# Tuning a nanobody against MsrA

The target is peptide methionine sulfoxide reductase MsrA from a Bacteroidales bacterium.

Target sequence: MKRNLQAIWFAGGCFWGLQKFFNLIHGVTDTEVGYINGNTPNPTYEEVYTDTTGYMECVKVLYDTDILDLEDLIRFFFKAIDPTREDGQAGDIGTRYKSGIFYHPGYTSDAAIAQKVHEDVSKEYSVTLHVEIGPVESYYPAEEYHQNYLDKNPGGYCHISPQLYEFAKKANRK

Starting nanobody, numbered sequentially rather than by an antibody scheme: QVQLQESGGGLVQAGGSLRLSCAASGNVNSYGYMGWYRQAPGKEREFVAAIIGPDFTDYADSVKGRFTISRDNAKNTVYLQMNSLKPEDTAVYYCASFGGKYWGQGTQVTVSS

In silico complex, binder last:
């Protein structure tokens, strides 16, 4: 009954498309969209939308460590975003759309893995990356309407390309 | 700024139970990170339990099944119910908030054989 599950939180643009990306990765067992590391209690989508609360849209990812290594999961995340963007992703502009990797504070090894991957990816670029790495300070699940939105609304807004979804399906297959 | 105050520590026989409390004041976040850590003499501080958001909880392997973290948002208080205590659980227990930005002063738990 005990599973080898771990949690990590990713921010990288609109969480609708990002949640779908992670759901396709072999070894990801569950996801939830929400708001992370802001300054107010109990934020709503409308409050976060103002870009005044400090929250970023994020995806909580539960994964099976027997199937999926954290280093690989973080590398897959970097494929799903433009890590050079400071102001958001694609056409989604605002501080709520900034990119980040947020780890469980009790697992300092996860911080080290995230820093290692960030350093490796940085070597591929001529400019500074804008992907925050830090502990979870606060997290609130988003409203049920937002959960698995693209599964419920296949024609909905998505900033992630079909090619990236095909990548996600194959990424952790051996 | 957040202030944290632990309470509920003490001396207990092996097999016994204690309930620790961590009261938060100041700019508290109702669904923020709250974690329990412990430090035994001569050892590094280690993770014990955490609650992240309204319902996500996690535990160190050494305490799974024996310890339960819970939160009362109306009181801005987090609890650690510790059952089936062992001498190895003897430590100063600290609560932490905001991913480890703020810490309490600690409460001593001593489990006798």
């Amino acid at each position: 009954m005990k599973r080898n599950l771990q949690a990590i939180w990713f921010a990288g643009g609109c969480f609708w498309g990002l949640q779908k990306f992670f759901n396709l990765i072999h070894g990801v067992t569950d996801t939830e969209v929400g708001y992370i590391n802001g300054n107010t209690p109990n934020p709503t989508y409308e409050e976060v939308y103002t870009d005044t609360t400090g929250y970023m849209e994020c995806v909580k990812v539960l994964y099976d460590t027997d199937i999926l290594d954290l280093e690989d999961l973080i590398r897959f995340f970097f494929k799903a975003i433009d890590p050079t963007r400071e102001d958001g992703q694609a056409g989604d502009i605002g501080t709520r759309y900034k990119s980040g990797i947020f780890y469980h504070p009790g697992y300092t090894s996860d911080a080290a893995i995230a820093q290692k991957v960030h350093e490796d990816v940085s070597k591929e670029y001529s400019v500074t990356l804008h992907v925050e790495i830090g502990p979870v300070e606060s997290y609130y699940p988003a409203e049920e309407y937002h959960q698995n939105y693209l599964d419920k609304n296949p024609g909905g807004y998505c900033h992630i390309s079909p090619q990236l979804y095909e990548f996600a399906k194959k990424a952790n297959r051996k | 700024q957040v202030q944290l105050q632990e309470s509920g520590g003490g001396l207990v026989q092996a097999g016994g139970s204690l309930r620790l409390s961590c009261a938060a004041s100041g700019n508290v976040n109702s669904y923020g990170y709250m974690g329990w850590y412990r430090q035994a003499p001569g050892k590094e501080r280690e993770f014990v339990a955490a609650i992240i958001g309204p319902d996500f909880t996690d535990y160190a392997d050494s305490v799974k099944g024996r310890f339960t973290i819970s939160r009362d948002n109306a009181k801005n208080t987090v609890y650690l119910q510790m059952n089936s205590l062992k001498p190895e659980d003897t430590a100063v227990y600290y609560c932490a908030s905001f991913g480890g930005k703020y810490w309490g002063q600690g409460t001593q738990v001593t489990v006798s054989s």

Every structure and outcome here is computed, with no binding measurements behind it.

## 1. What does N to L at position 29 do?

The nanobody is far less likely to bind, by the model. Its N29, in the CDR1 loop, hydrogen-bonds to target Y140, and with leucine no reliable binding position emerges. Leucine is similar in size, but its side chain cannot form that bond, which may explain the loss.

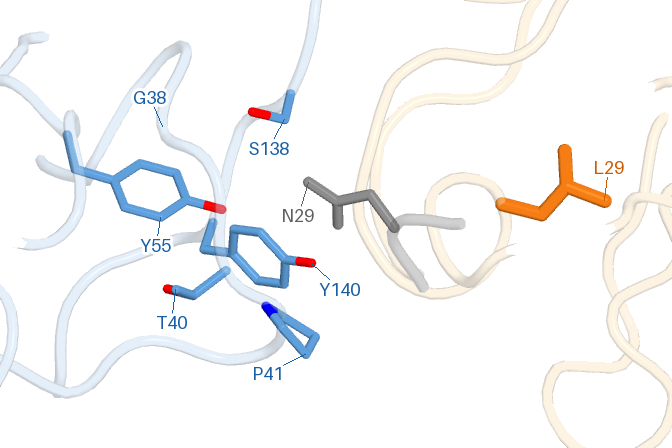
N to L at position 29 near target P41, Y55 and Y140, with the old side chain gray, the new one orange and target residues blue. Throughout, dashed lines are the polar contacts of just the one model drawn; the text counts only contacts that most of the models share.

## 2. How does Y to F at position 31 fare?

The predicted effect is strongly negative. Binder Y31, in CDR1, rests against target Y140 and hydrogen-bonds to it through the backbone. Phenylalanine could in principle do both, so these contacts do not explain why the docking becomes uncertain.

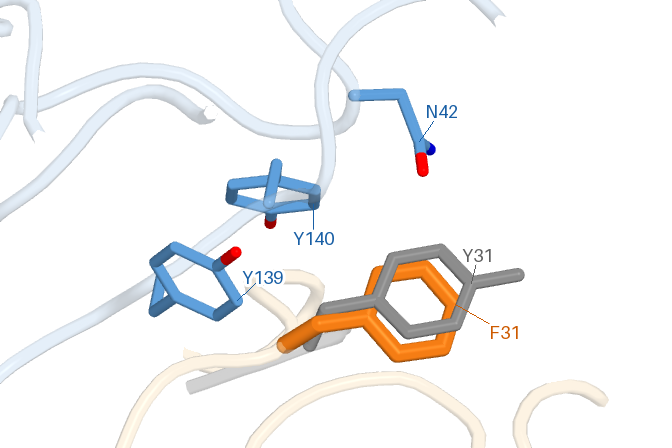
Y to F at position 31, beside target N42, Y139 and Y140.

## 3. What about Y to F at position 33?

The model makes binding much less likely and finds no dependable complex. In CDR1, Y33 lies against target P105 and E137 and pairs backbones with E137. The mutation removes only a hydroxyl, whose importance is not evident from those contacts.

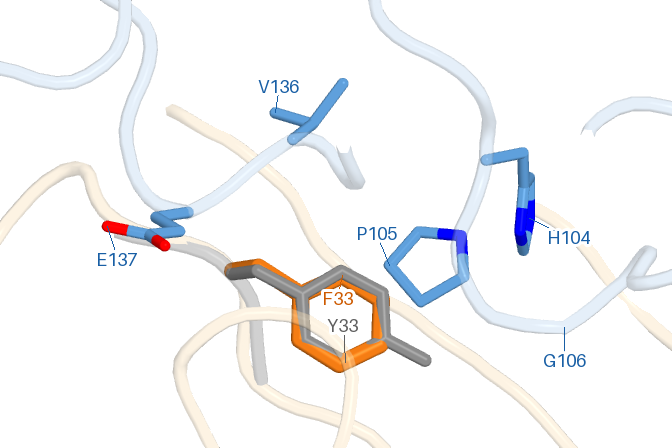
Y to F at position 33, beside target P105 and E137.

## 4. What comes of F to E at position 56, F to S at 98 and G to M at 99?

Together they have a large negative predicted effect. Binder F56, in CDR2, sits on target A7, W9 and L62. In CDR3, F98 leans on target E137 and G99 skims the nearby surface. The mutant has no convincing placement. Putting a charge on a hydrophobic patch is a plausible cause, though this design cannot separate the mutations.

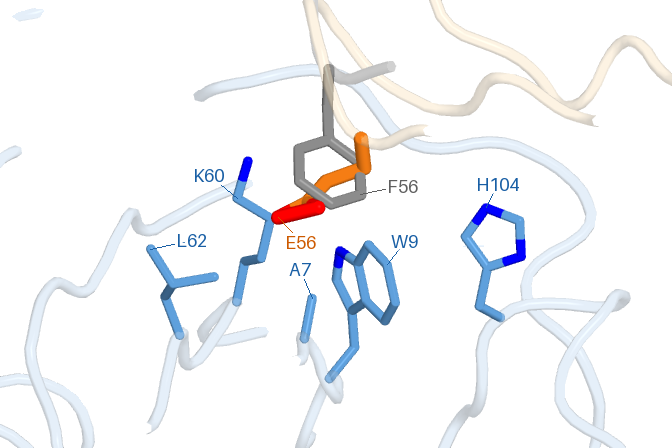
F to E at position 56, near target A7, W9 and L62.

## 5. What does F to M at position 56 do?

Binding is far less likely, by the model. Methionine is still hydrophobic, yet the nanobody no longer docks reliably. The patch formed by target A7, W9 and L62 may prefer a flat, rigid ring to a flexible chain.

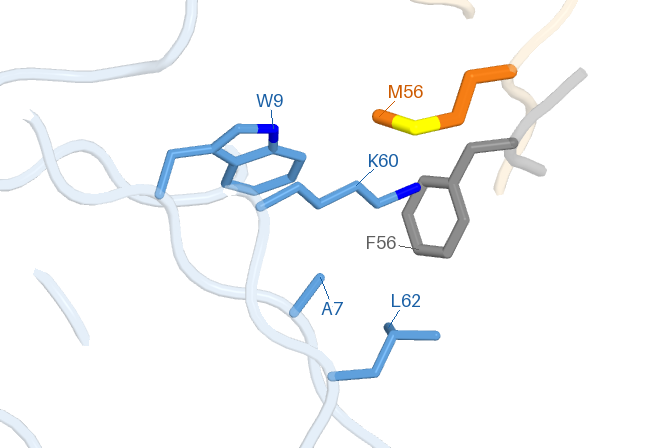
F to M at position 56, near target A7, W9, K60 and L62.

## 6. How does Y to P at position 59 play out?

The predicted effect is sharply negative. Y59 in CDR2 only grazes target Y107, and proline makes no lasting contact. With so little lost directly, proline's constrained backbone may instead disturb neighboring binder D58, which hydrogen-bonds to target H104 and Y107.

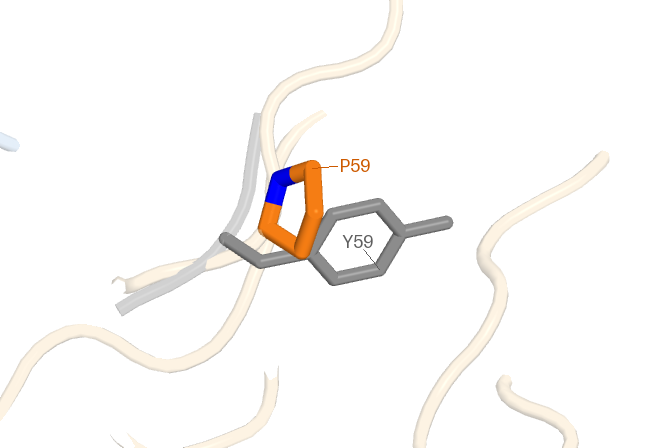
Y to P at position 59, with no target residue close enough to draw.

## 7. What about Y to V at position 59, F to S at 98 and G to T at 99?

This design is much less likely to bind, by the model. Of the original residues, only F98 presses against the target, at E137, while Y59 and G99 touch it lightly. The mutant yields no trustworthy complex, and the contacts single out no culprit.

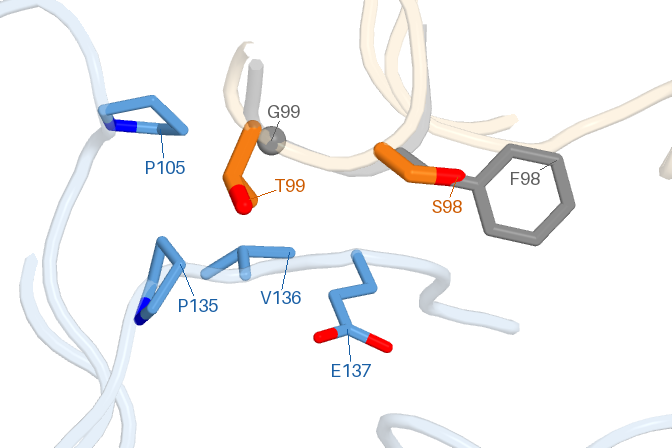
G to T at position 99 and F to S at 98, near target P105, V136 and E137.

## 8. What happens with I to M at position 52?

The predicted effect is heavily negative, leaving the starting nanobody as the best design so far. Its I52, in CDR2, nestles against target W9 and H104, whereas methionine leaves the docking unresolved. Isoleucine's compact, branched shape may fit better against those rings.

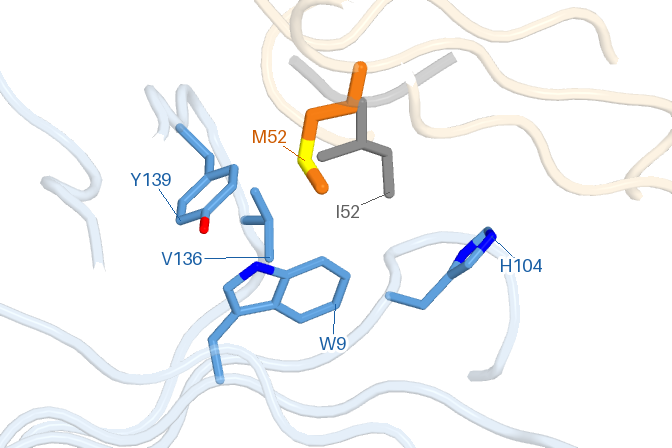
I to M at position 52, beside target W9, H104 and V136.

## 9. What does G to N at position 100 do?

The nanobody is more likely to bind, by the model. Its G100, in CDR3, has no stable target contact, but asparagine hydrogen-bonds to the backbone of target P105. Binder G99 also gains a backbone-to-backbone hydrogen bond with target V136. The new amide plausibly helps anchor the loop, and this becomes the best design so far.

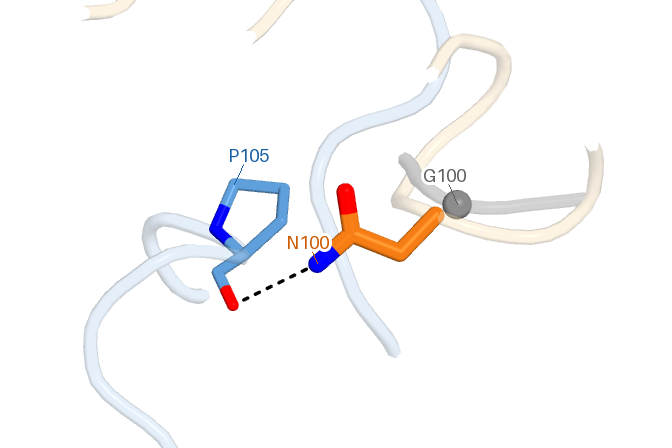
G to N at position 100, beside target P105.

## 10. How does G to Q at position 53 fare?

Against the design carrying N100, the predicted effect is strongly negative. G53 in CDR2 just brushes target Y139, and glutamine gives no credible docking. There may be too little room for a long side chain, or the loop may need glycine's flexibility.

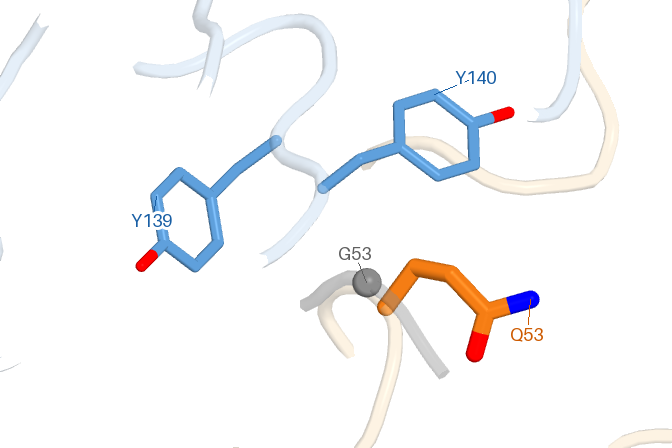
G to Q at position 53, near target Y139 and Y140.

## 11. What about D to E at position 58?

By the model, binding is far less likely. D58 in CDR2 hydrogen-bonds to target H104 and Y107. Glutamate keeps the charge, but no reliable complex results, perhaps because its extra carbon pushes the carboxylate out of line with those partners.

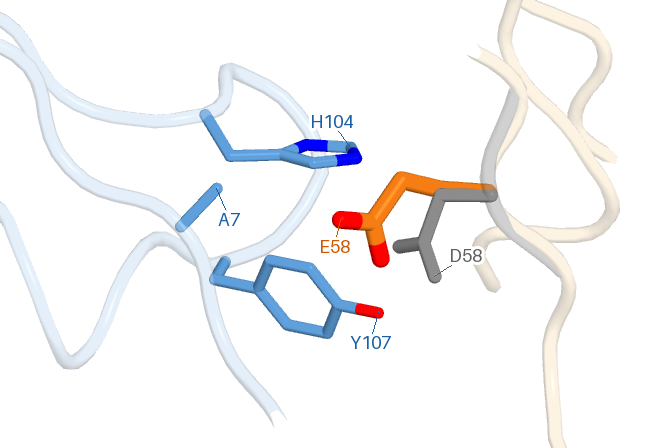
D to E at position 58, beside target H104 and Y107.

## 12. What happens with F to G at position 98?

The predicted effect is positive. In the best design so far, F98 only skims target V136 and E137. Glycine keeps a faint touch on E137, while binder G99 loses its backbone bond to target V136. The contacts do not explain the gain, though shedding an underused ring might let CDR3 relax. G98 is carried forward alongside N100.

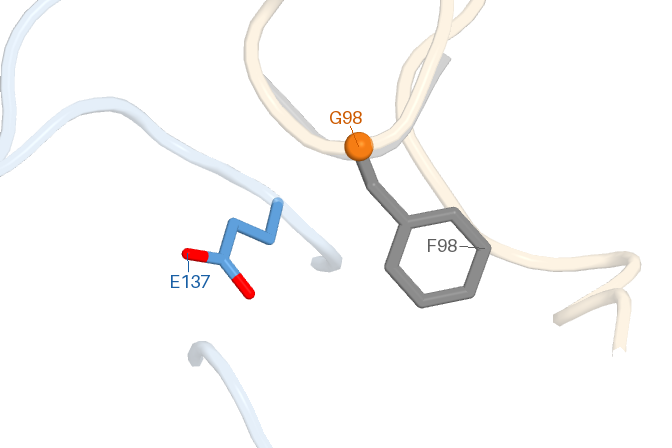
F to G at position 98, beside target E137.

## 13. What comes of N to F at position 29, Y to N at 31 and D to S at 55?

This design is more likely to bind, by the model, and becomes the best design so far. Binder N29 by now only brushes target G38, Y55 and S138, whereas phenylalanine rests on target P41, a familiar ring-on-proline pairing.

Binder Y31 lies against target N42 and Y140. Asparagine keeps the Y140 contact, hydrogen-bonds to target Y55 and the T40 backbone, and pairs backbones with target Y139. Binder position 55, in CDR2, has no persistent contact before or after.

Elsewhere, binder S30 gains a hydrogen bond to target N42, and binder Y33 and I52 gain packing against target E137 and V136, respectively. A better-fitting CDR1 seems the likely reason, but no single mutation can take the credit.

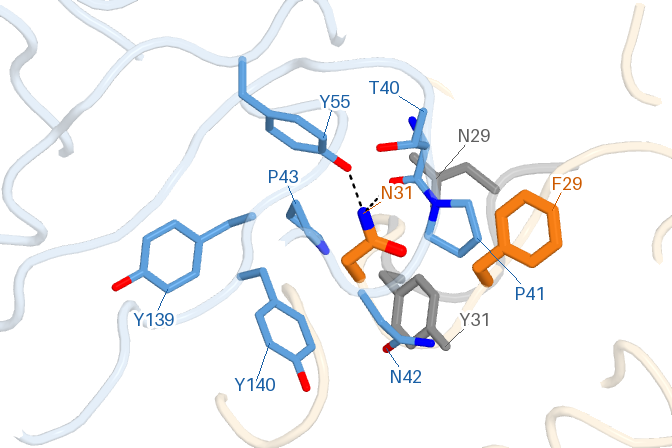
Y to N at position 31 and N to F at 29, near target T40, P41, Y55, Y139 and Y140.

## 14. What about I to E at position 52, F to L at 56 and G to L at 98?

The predicted effect is large and negative. Binder I52 and F56 cover the hydrophobic surface around target W9, while G98 hardly reaches target E137. The mutant finds no settled position. Burying a charge and losing the ring could both hurt, as could renewed bulk in CDR3.

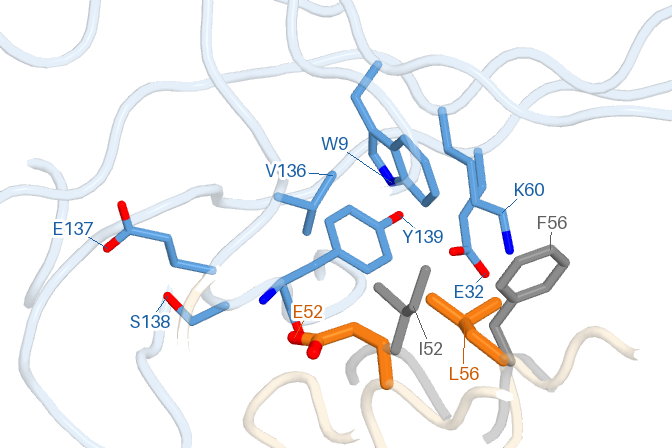
I to E at position 52 and F to L at 56, near target W9, K60 and V136.

## 15. How do S to L at position 30, Y to K at 33 and D to F at 58 fare?

Binding becomes much less likely, by the model, and the nanobody docks differently. Binder L30 loses serine's hydrogen bond to target N42. Binder K33 trades tyrosine's contacts with target P105 and E137 for a salt bridge to D92, a hydrogen bond to Y97 and packing against D92 and Y157. Binder F58 lies on target Y45, E46 and Y49, abandoning aspartate's bonds to H104 and Y107. The new contacts apparently cannot make up for the old ones.

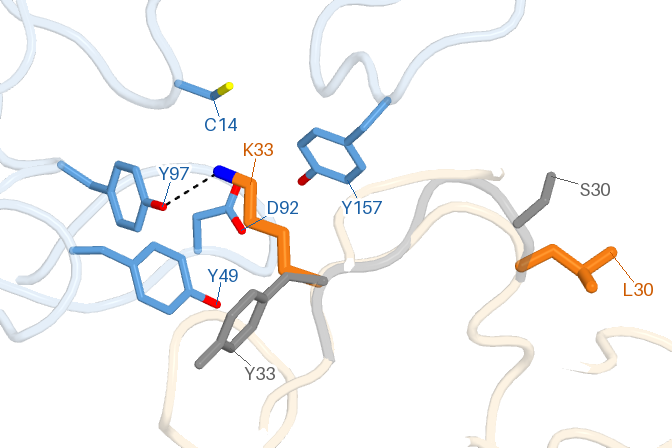
Y to K at position 33 and S to L at 30, with target D92, Y97 and Y157.

## 16. What do F to H at position 29, D to H at 58 and N to I at 100 do?

Their predicted effect is strongly negative, and no dependable complex emerges. They replace the ring on target P41, the carboxylate bonded to target H104 and Y107, and the amide bonded to target P105. Any of these changes could contribute.

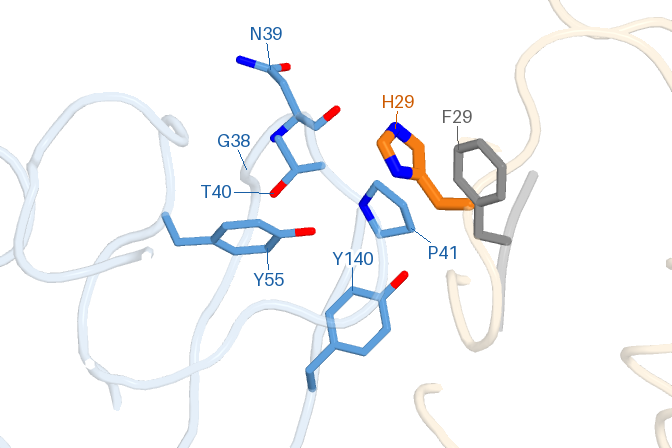
F to H at position 29, near target P41, Y55 and Y140.

## What does this target want from a binder?

Design 13 is the best overall and is far more likely to bind than the start, by the model. It carries N to F at position 29, Y to N at 31, D to S at 55, F to G at 98 and G to N at 100.

Final sequence: QVQLQESGGGLVQAGGSLRLSCAASGNVFSNGYMGWYRQAPGKEREFVAAIIGPSFTDYADSVKGRFTISRDNAKNTVYLQMNSLKPEDTAVYYCASGGNKYWGQGTQVTVSS

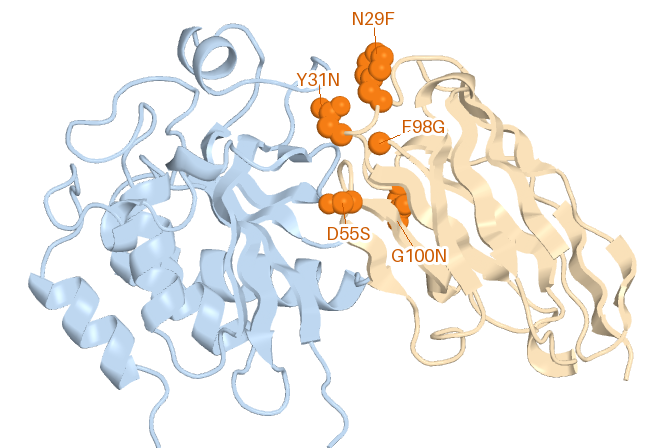
The final complex, with the target pale blue, the binder pale orange and side chains that differ from the start as orange spheres.

In this confidently modelled interface, the predictions favor hydrophobic cover around target W9, with a branched isoleucine at binder position 52 and an aromatic ring at 56. They also favor short polar side chains: binder D58 for target H104 and Y107, and binder N100 for the backbone of target P105.

In CDR1, they favor F29, S30 and N31 as a set, providing a ring for target P41 and hydrogen bonds around it, plus Y33 against target P105 and E137. Binder P54 on target Y140 and P141, and framework Y37 and F47 around target G106, complete the interface but are untested.

Glycine is favored at binder positions 53 and 98. The predictions argue against proline at 59 and, less certainly, against charges at 52 or 56. They also counsel caution with conservative swaps, since dropping the hydroxyl at 33 or lengthening the acid at 58 makes predicted binding far less likely.